# Refining a Nanobody Against a Putative Zinc Protease Domain, One Replacement at a Time

The target is a putative ATP-dependent zinc protease domain-containing protein from Gammaproteobacteria; the sequence used may be only one domain of it. Everything said here about structures and binding comes from computation, not from measurement.

Target sequence: MSNLACVPFKQVATAFALCTALFATGAMANQPQIYGLHEKVSLHELALELPAKLDTGAETASLSAKNIQVFKRDGGEWVRFQLGMKDAEEAQIIEKPLARMSYIKRRADDRKPGDKQLYSARPVIEMDICVGNELKSIEVNLTDRSAFEYPLLIGSSALKEFNAAVSPGVRYSAGQPSCTQTS

The binder is a nanobody, a single antibody domain that reaches its target through three loops: CDR1, CDR2 and CDR3. Residues are numbered sequentially along each chain, not by an antibody scheme.

Starting binder: QVQLVESGGGLVQAGDSLRLSCAASGRTFSRFNMGWFRQALGKEREFVAVIYTFRGRTYYTDSVKGRFTISRDNAKNTVYLQMNSLKPEDTAVYYCARELILVPDYYYDEGNYDYWGQGTQVTVSS

Computed backbone of the complex, before any changes:
């Protein structure tokens, strides 16, 4: 008549093993995407691919642009520019809504003697950016970067949208941009 | 100076196919989006199709989707419009154009195009 006392211990042990398995499966849900310091990025709406530098030291992304002009259209402000392509004889003109103006404090070594202007004004636009399979709309400021190796800088605000971690030992780890067409 | 010359128009029957060609002069053809527009008698010129420079992205007006295919050959500085399953409603003068001003989602706006061909007539009889 002692057979009833042994059965409860086996049921308790089984419940214990089930609870530990549930904790293990939940731990892997929130890992960031790991990118290199340099990635290939698509300007999706322009069907253009550019090399980009992932720059955690900048808040807003920066896109190389020349001949930048702000103008009015349909009751709002717009910006007209050309991509800052160094050797182009002719280039398309891009027009997009102005999201805002950004004022960047100039470094002292970037200023000429007698230059009293402490801030550089940069138009900001929204741009659909594809990295790997991830398509996000981000803000980019416009400035002439034609002298630099990377026409596109991806700043910390955009890195947050991509849930990104940057590994300095890795390059082009996201591969070729392959996002589908946006609506 | 850029010149655009269309060819390949003609008289065909409903259900037939035609291929239009647009030969472009100039050094920078491969850097520009190219479009096709058409103008039926007594109507305003309307957008048909555009092809982008990179990755061959294309857009079409709804009435031609699935029947028309735009393509480009950068080595020949030529844009094509393959028109299948032609309808009498496709009767128009077809114009090739170069897109100077890129406004995303506004590729249909003829004001964004700076050079235009002379046009080629397409007539589709029933």
């Amino acid at each position: 008549m002692s057979n009833l006392a042994c059965v409860p211990f086996k049921q308790v042990a089984t419940a214990f093993a089930l609870c530990t398995a549930l904790f293990a499966t939940g731990a892997m849900a929130n890992q960031p995407q790991i990118y290199g310091l340099h990635e290939k990025v698509s300007l999706h709406e322009l069907a253009l691919e550019l090399p980009a530098k992932l720059d955690t030291g900048a808040e807003t992304a920066s896109l190389s642009a020349k001949n930048i002009q702000v103008f009015k259209r349909d009751g709002g402000e717009w910006v007209r520019f050309q991509l800052g392509m160094k050797d182009a004889e002719e280039a398309q003109i891009i027009e997009k809504p102005l999201a805002r103006m950004s004022y960047i404090k100039r470094r002292a070594d970037d200023r000429k003697p007698g230059d009293k202007q402490l801030y550089s004004a940069r138009p900001v636009i929204e741009m659909d950016i594809c990295v790997g399979n991830e398509l996000k709309s981000i803000e980019v400021n416009l400035t002439d970067r034609s002298a630099f190796e990377y026409p596109l800088l991806i700043g910390s605000s955009a890195l947050k949208e991509f849930n990104a971690a940057v590994s300095p030992g890795v390059r082009y780890s996201a591969g070729q941009p392959s996002c589908t067409q946006t609506s | 100076q850029v010149q655009l010359v269309e060819s390949g128009g003609g008289l065909v029957q409903a259900g037939d196919s035609l291929r239009l060609s647009c030969a472009a002069s100039g050094r920078t053809f491969s850097r520009f989006n190219m479009g096709w527009f058409r103008q039926a008698l007594g109507k305003e010129r309307e957008f048909v199709a555009v092809i982008y420079t990179f990755r061959g992205r294309t857009y079409y007006t709804d009435s031609v989707k699935g029947r028309f295919t735009i393509s480009r050959d950068n080595a020949k500085n030529t844009v094509y419009l393959q028109m299948n399953s032609l309808k009498p409603e496709d009767t128009a003068v077809y114009y090739c154009a170069r897109e100077l001003i890129l406004v995303p989602d506004y590729y249909y706006d003829e004001g964004n195009y700076d050079y235009w061909g002379q046009g080629t007539q397409v007539t589709v009889s029933s």

In the starting model, the nanobody covered a site with two characters. One part was greasy: the target's L46, A47 and L48, with I93 and W78 nearby. The other was acidic, centered on the target's E89 and E90. The binder's CDR1 faced the acidic part, where R27 paired with E89 and F32 lay against E90, A91 and Q92. From CDR2, Y52 and F54 covered the greasy residues, while R57 reached H44. CDR3 ran alongside the target's I93 and E95, with backbone hydrogen bonds from L100 and L102, and its R98 paired with E90.

Each design below was built on the current lead, meaning the best design up to that point, and compared with it.

## F32L

In CDR1, the binder's F32 was replaced with leucine. The F32L design was predicted to be no different from the current lead in binding, so the lead stayed as it was. F32 had rested on the target's E90, A91 and Q92; L32 kept only Q92. The binder's L102 also gained contact with Q92, which may have made up for part of the loss. Both side chains are greasy, so the character of the position was preserved.

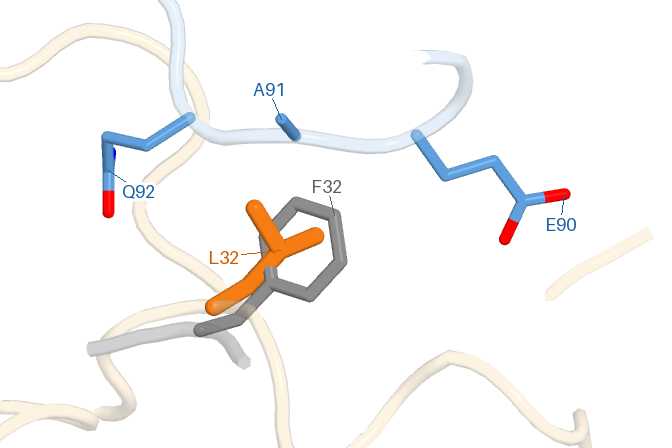
F32L, with the old side chain in gray, the new one in orange and the target's E90, A91 and Q92 in blue. Each close-up shows one of several predicted models, with close polar atoms joined by dashes; only those that persist from model to model count as bonds in the text.

## R98K/L102V

Two CDR3 residues changed together: R98 to lysine and L102 to valine. Following R98K/L102V, the binder was expected to bind about as strongly as before, and the lead was kept. R98 had formed a salt bridge with the target's E90, whereas K98 made no lasting contact. V102 lost L46 and touched Q92 instead, but its backbone hydrogen bonds to I93 and E95 survived. Y59 of the binder also picked up the target's Q181. The pair cannot show whether one replacement offset the other.

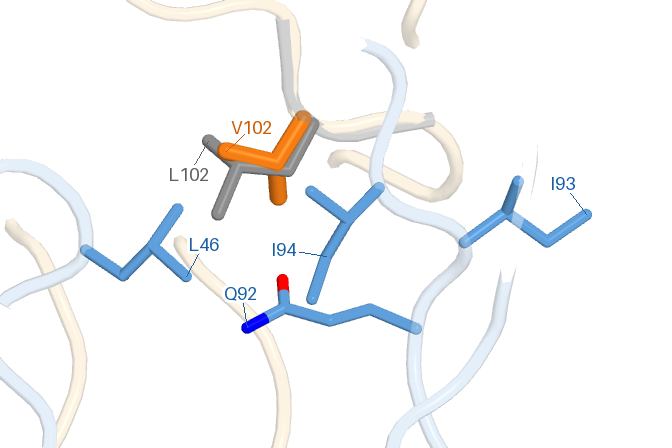
L102V, shown with the target's L46, Q92, I93 and I94.

## N33K/I101E

Here the binder's N33 in CDR1 became lysine and I101 in CDR3 became glutamate. In the event of N33K/I101E, affinity for the target would probably decrease, and by a wide margin, so the lead was unchanged. In the lead, N33 made only slight contact with the target's Q92, while I101 lay against I93 and E95. The model gave no reliable placement for the new design. E101 would have brought a negative charge to a spot beside the target's E95, a plausible source of repulsion, though the share owed to N33K is unknown.

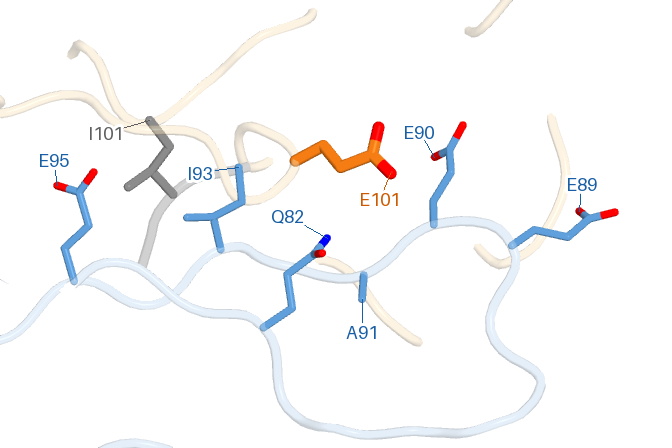
I101E, laid onto the earlier design's pose, with the target's Q82, E89, E90, A91, I93 and E95.

## E99L

In CDR3, the binder's E99 was replaced with leucine. The verdict for E99L was a binder likely tighter than the current lead, and it became the new lead. E99 had made only slight contact with the target's Q92, and L99 made no steady contact at all. The visible gain was next door, where the binder's L102 now reached L48, Q92 and I94. Removing a negative charge near the target's acidic stretch may also have eased repulsion.

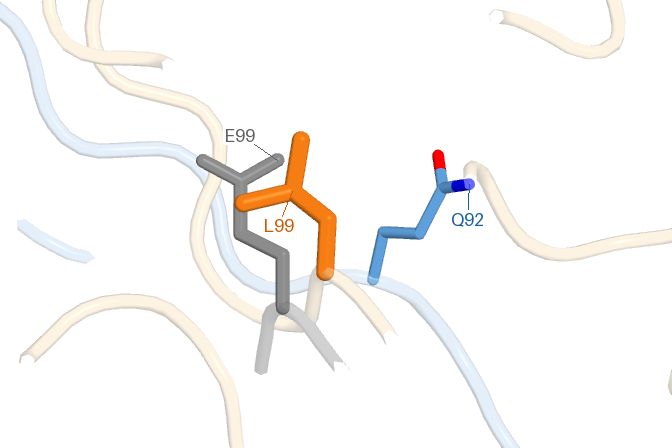
E99L, shown with the target's Q92.

## F54R

In CDR2, the binder's F54 was replaced with arginine. The F54R change was predicted to hurt binding badly, and the lead was retained. F54 had been resting on the target's S42, A47 and E49. With arginine there, the modelled complex had no dependable arrangement. A charged side chain probably suits this partly greasy patch poorly, even with the oppositely charged E49 close by.

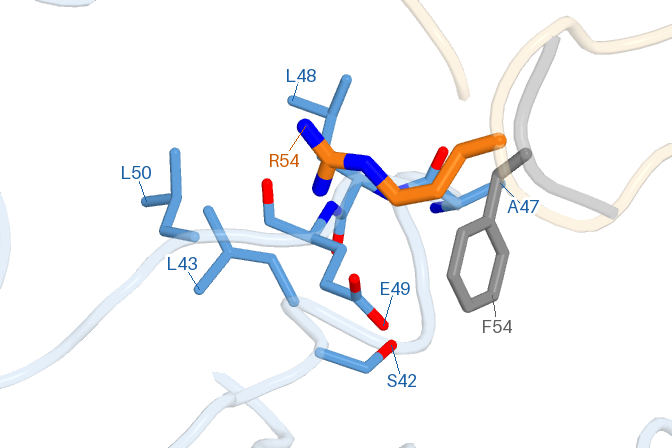
F54R, laid onto the earlier design's pose, with the target's S42, L43, A47, L48, E49 and L50.

## I101F

In CDR3, the binder's I101 was replaced with phenylalanine. With I101F, the binder was predicted to hold the target far less firmly, so the lead did not change. I101 had contacted the target's I93 and E95, and no trustworthy pose emerged for F101. Phenylalanine is as greasy as isoleucine but larger and aromatic, so size or shape is the likelier problem here.

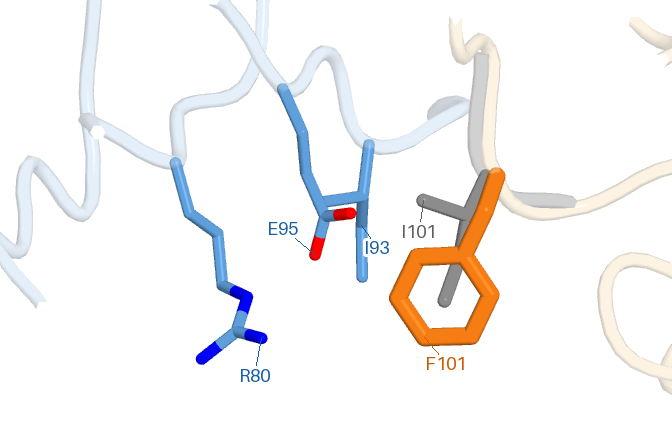
I101F, shown with the target's R80, I93 and E95.

## F32Y

The binder's F32, in CDR1, was replaced with tyrosine. The F32Y design was predicted to be a much weaker binder than the current lead, which therefore stood. F32 sat against the target's E90 and Q92; for Y32 the model could not settle on a position. Tyrosine differs from phenylalanine by one hydroxyl group, so the added polarity may be what this spot tolerates badly. Leucine, which lacks that group, had been neutral.

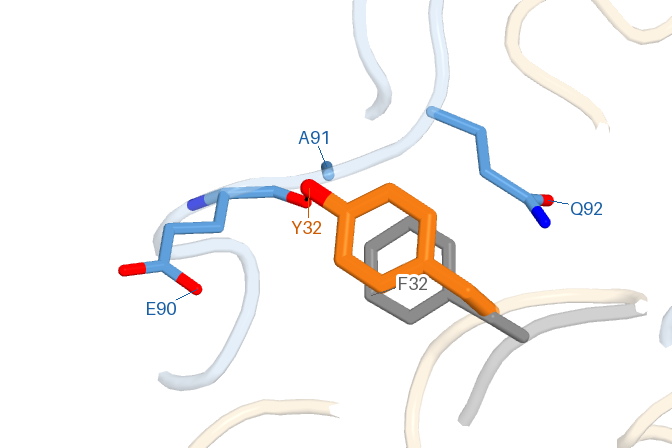
F32Y, shown with the target's E90, A91 and Q92.

## F32Y/F54Y

This design joined F32Y in CDR1 with F54Y in CDR2. Following F32Y/F54Y, the binder was expected to bind the target far more weakly, and the lead was kept. F32 had touched the target's E90 and Q92, and F54 had touched S42, A47 and E49. Neither tyrosine could be placed with confidence. Since F32Y alone had given a similarly large predicted loss, this result says little about tyrosine at position 54.

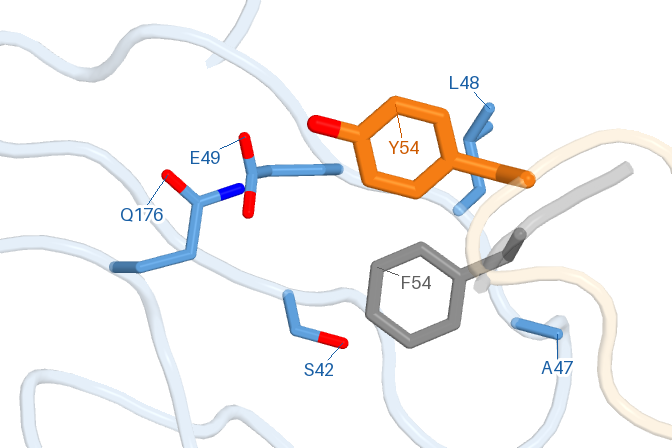
F54Y, shown with the target's S42, A47, L48, E49 and Q176.

## F32D

Once more in CDR1, the binder's F32 was replaced, this time with aspartate. In the event of F32D, affinity for the target would probably drop sharply, and the lead remained in place. The phenylalanine's contacts with the target's E90 and Q92 had no reliable successor in the model. Aspartate is negatively charged, as is E90, so repulsion is a reasonable inference.

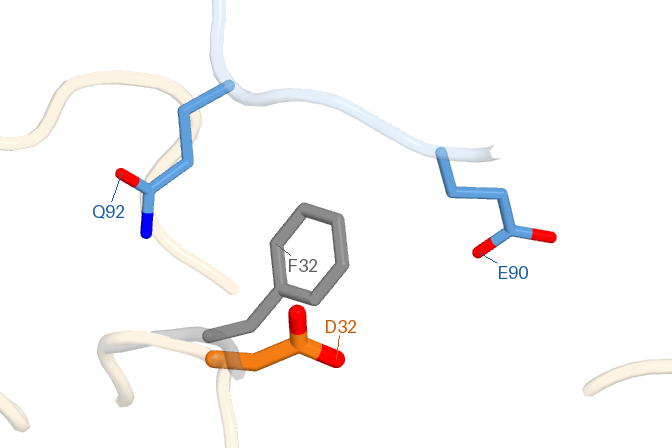
F32D, laid onto the earlier design's pose, with the target's E90 and Q92.

## L102Y

In CDR3, the binder's L102 was replaced with tyrosine. The verdict for L102Y was a binder likely far looser than the current lead, which was not replaced. L102 had rested on the target's L48, Q92 and I94, and its backbone had bonded to I93 and E95. The model offered no firm position for Y102. Tyrosine is much bulkier than leucine and may not fit; the smaller valine had been tolerated alongside R98K.

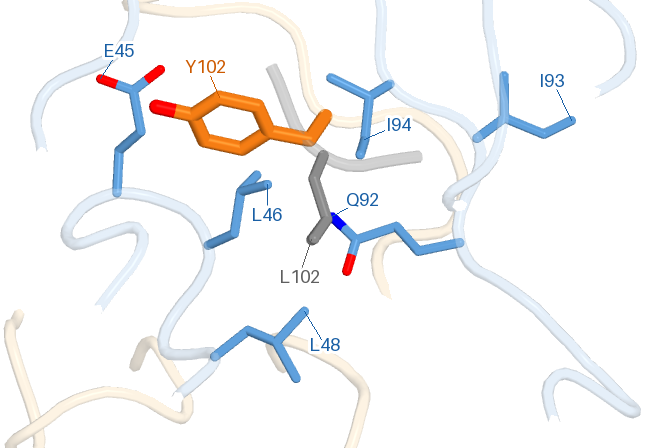
L102Y, shown with the target's E45, L46, L48, Q92, I93 and I94.

## R55M/V103I

This pair replaced the binder's R55 in CDR2 with methionine and V103 in CDR3 with isoleucine. The R55M/V103I change was predicted to help binding, and the design became the new lead. R55 had bonded to the target's Q176, while M55 lay on A47. I103 kept V103's contacts with W78 and E95. Elsewhere, Y52 gained L46, but F54 lost E49, I101 lost I93 and L102 lost L48. Extra greasy surface may have helped, though the result cannot be divided between the two replacements.

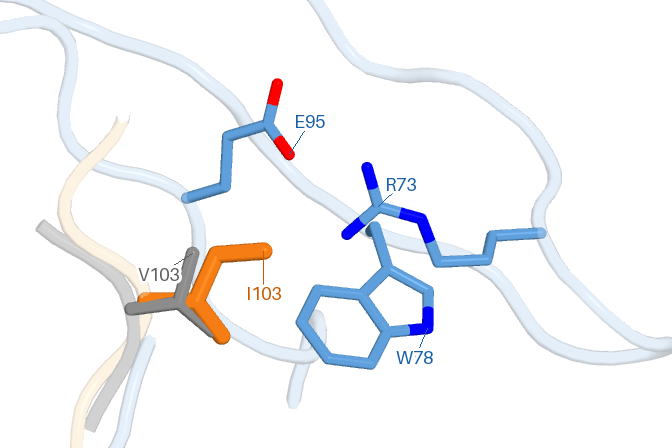
V103I, shown with the target's R73, W78 and E95.

## R31G/M55I

The binder's R31 in CDR1 became glycine, and M55 in CDR2 became isoleucine. With R31G/M55I, the binder was predicted to hold the target less firmly, so the lead was left alone. R31 had formed a salt bridge with the target's E89; glycine made no steady contact, and T28 lost its hydrogen bond to E90. I55 kept A47 and added L48, while L99 and L102 gained contacts with Q92. The lost positive charge is the likelier cause, but the pair does not prove it.

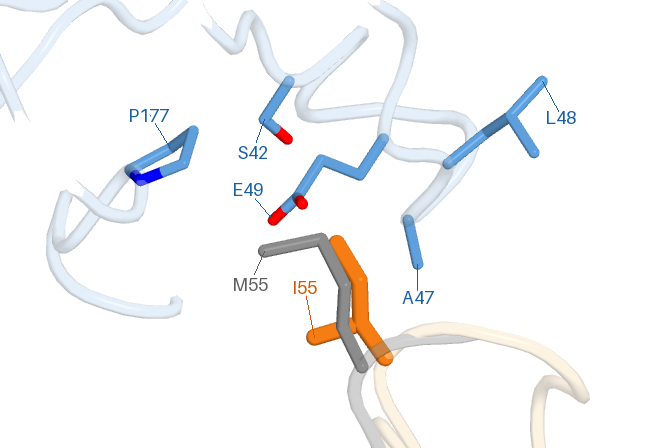
M55I, shown with the target's S42, A47, L48, E49 and P177.

## P104D

In CDR3, the binder's P104 was replaced with aspartate. The P104D design was predicted to be a far weaker binder than the current lead, which was retained. P104 had lain against the target's E45 and K96, and the model found no convincing pose with D104. Repulsion from E45 may have contributed, although K96 could have offered an opposite charge.

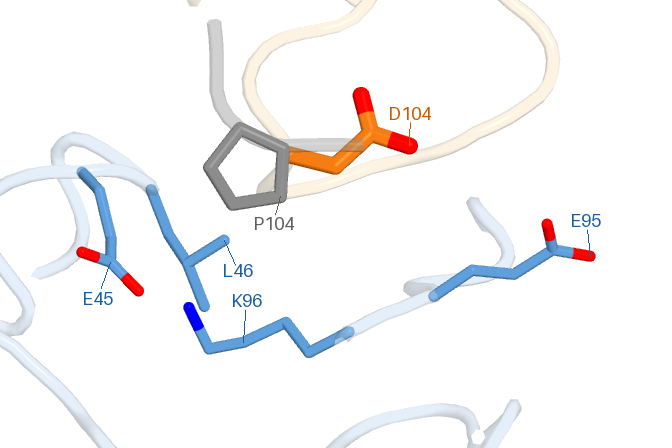
P104D, laid onto the earlier design's pose, with the target's E45, L46, E95 and K96.

## F54L

In CDR2, the binder's F54 was replaced with leucine. Following F54L, the binder was expected to bind the target about as strongly as before, and the lead was not changed. F54 had rested on the target's L48; L54 touched A47, L48 and E49. The extra contacts brought no predicted gain. Leucine keeps the position greasy, which may be why it was tolerated where arginine was not.

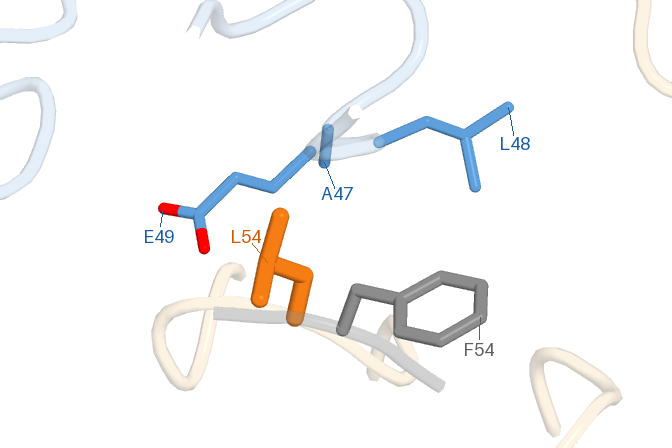
F54L, shown with the target's A47, L48 and E49.

## N33E/R57N

The binder's N33 in CDR1 became glutamate, and R57 in CDR2 became asparagine. In the event of N33E/R57N, affinity for the target would probably decrease greatly, so the lead held its place. N33 had bonded to the target's Q92 through both backbone and side chain; E33 kept only a side-chain bond. R57 had bonded to H44 and lain against A47, but N57 turned to Q181. New contacts from L99 and L102 to Q92 did not prevent the predicted loss. Asparagine is shorter than arginine and uncharged, which may explain the lost reach to H44, but the two replacements' effects remain entangled.

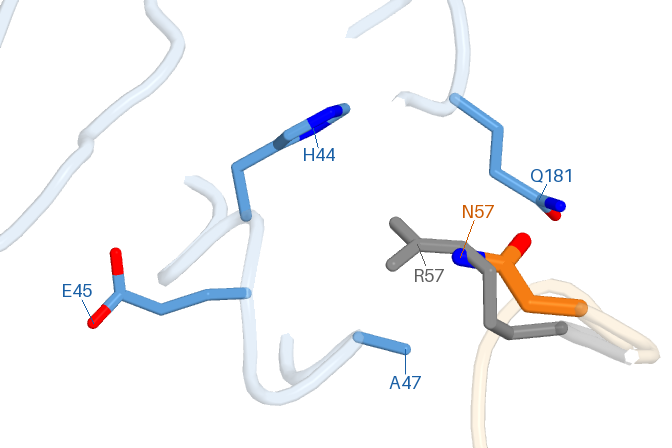
R57N, shown with the target's H44, E45, A47 and Q181.

## R31K/F32P

Two CDR1 neighbors changed: the binder's R31 to lysine and F32 to proline. The verdict for R31K/F32P was a binder likely looser than the current lead, which stayed. R31 had paired with the target's E89, and F32 had covered E90, A91 and Q92. Neither new side chain made steady contact, and T28 lost its bond to E90. L100, I101 and L102 gained contacts with I93 or Q92, without a predicted benefit. Lysine keeps the positive charge, so charge alone does not seem to be enough, but the proline may account for some or all of the loss.

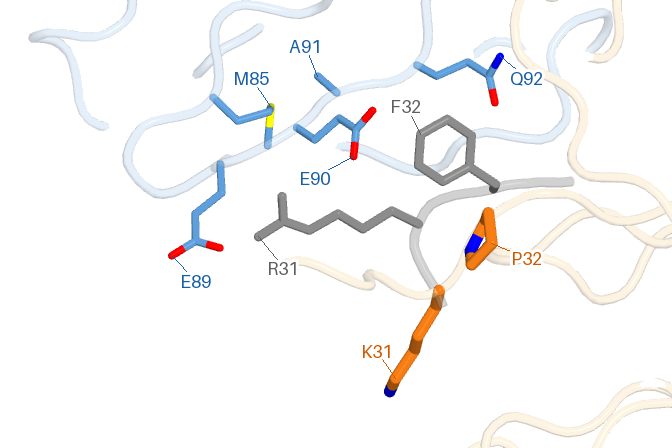
R31K/F32P, shown with the target's M85, E89, E90, A91 and Q92.

## Y106R/E110P

Both replacements lay in CDR3: the binder's Y106 became arginine and E110 became proline. The Y106R/E110P change was predicted to help binding, and the design became the new lead. Neither original residue had made steady contact. R106 now lay against the target's W78, though close to the like-charged R73, while P110 still touched nothing. The new contact with W78 may have helped, but the contacts leave the role of E110P unexplained.

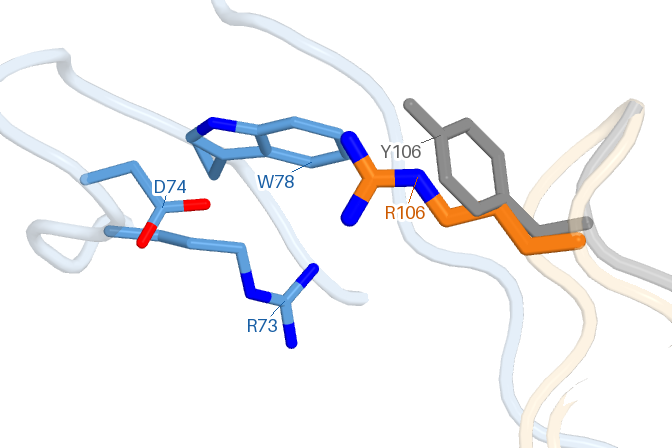
Y106R, shown with the target's R73, D74 and W78.

## The best design

The last lead was the best overall. It carries E99L, R55M, V103I, Y106R and E110P, and is predicted to bind far better than the starting nanobody.

Final binder: QVQLVESGGGLVQAGDSLRLSCAASGRTFSRFNMGWFRQALGKEREFVAVIYTFMGRTYYTDSVKGRFTISRDNAKNTVYLQMNSLKPEDTAVYYCARLLILIPDRYYDPGNYDYWGQGTQVTVSS

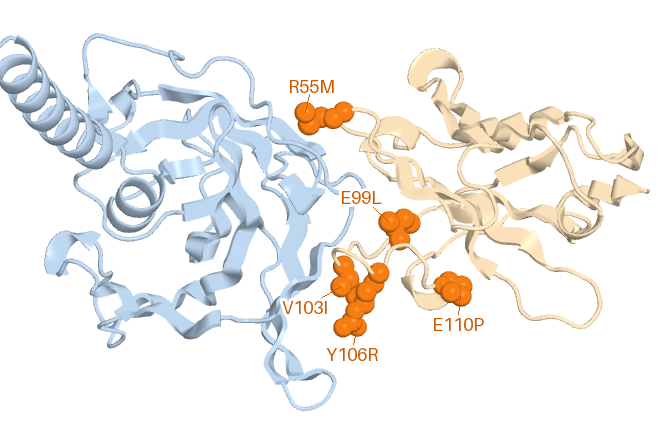
The whole final complex, with the target in pale blue, the binder in pale orange and the side chains that differ from the start as orange spheres.

## What this target wants from a binder

The predictions favor greasy side chains over the target's L46, A47 and L48. At position 54, phenylalanine and leucine were equivalent, while arginine was strongly disfavored; tyrosine was never tested there alone. Methionine at 55 appeared in an improved pair, and Y52 completes this patch.

CDR3 should stay greasy and closely fitted. Isoleucine at 101 was favored over phenylalanine, and leucine at 102 over tyrosine, while valine at 102 was tolerated alongside R98K. Isoleucine at 103 touches W78 and E95, but its benefit was never separated from R55M. Proline at 104 was strongly preferred to aspartate.

Facing the acidic stretch, position 32 accepted phenylalanine or leucine, but not tyrosine or aspartate. Positive charge nearby looks useful: in the final model, R27 pairs with E89, R31 with D87 and R98 with E90. The evidence is softer here, because both changes at 31 came in pairs, and lysine at 98 was tolerated alongside L102V. N33 and R57 also seem worth keeping, though their replacements were tested only in combination.

The main things to avoid are negative charges near the target's glutamates, as the gain from removing E99 suggests, and polar or oversized side chains where the binder's greasy residues already fit.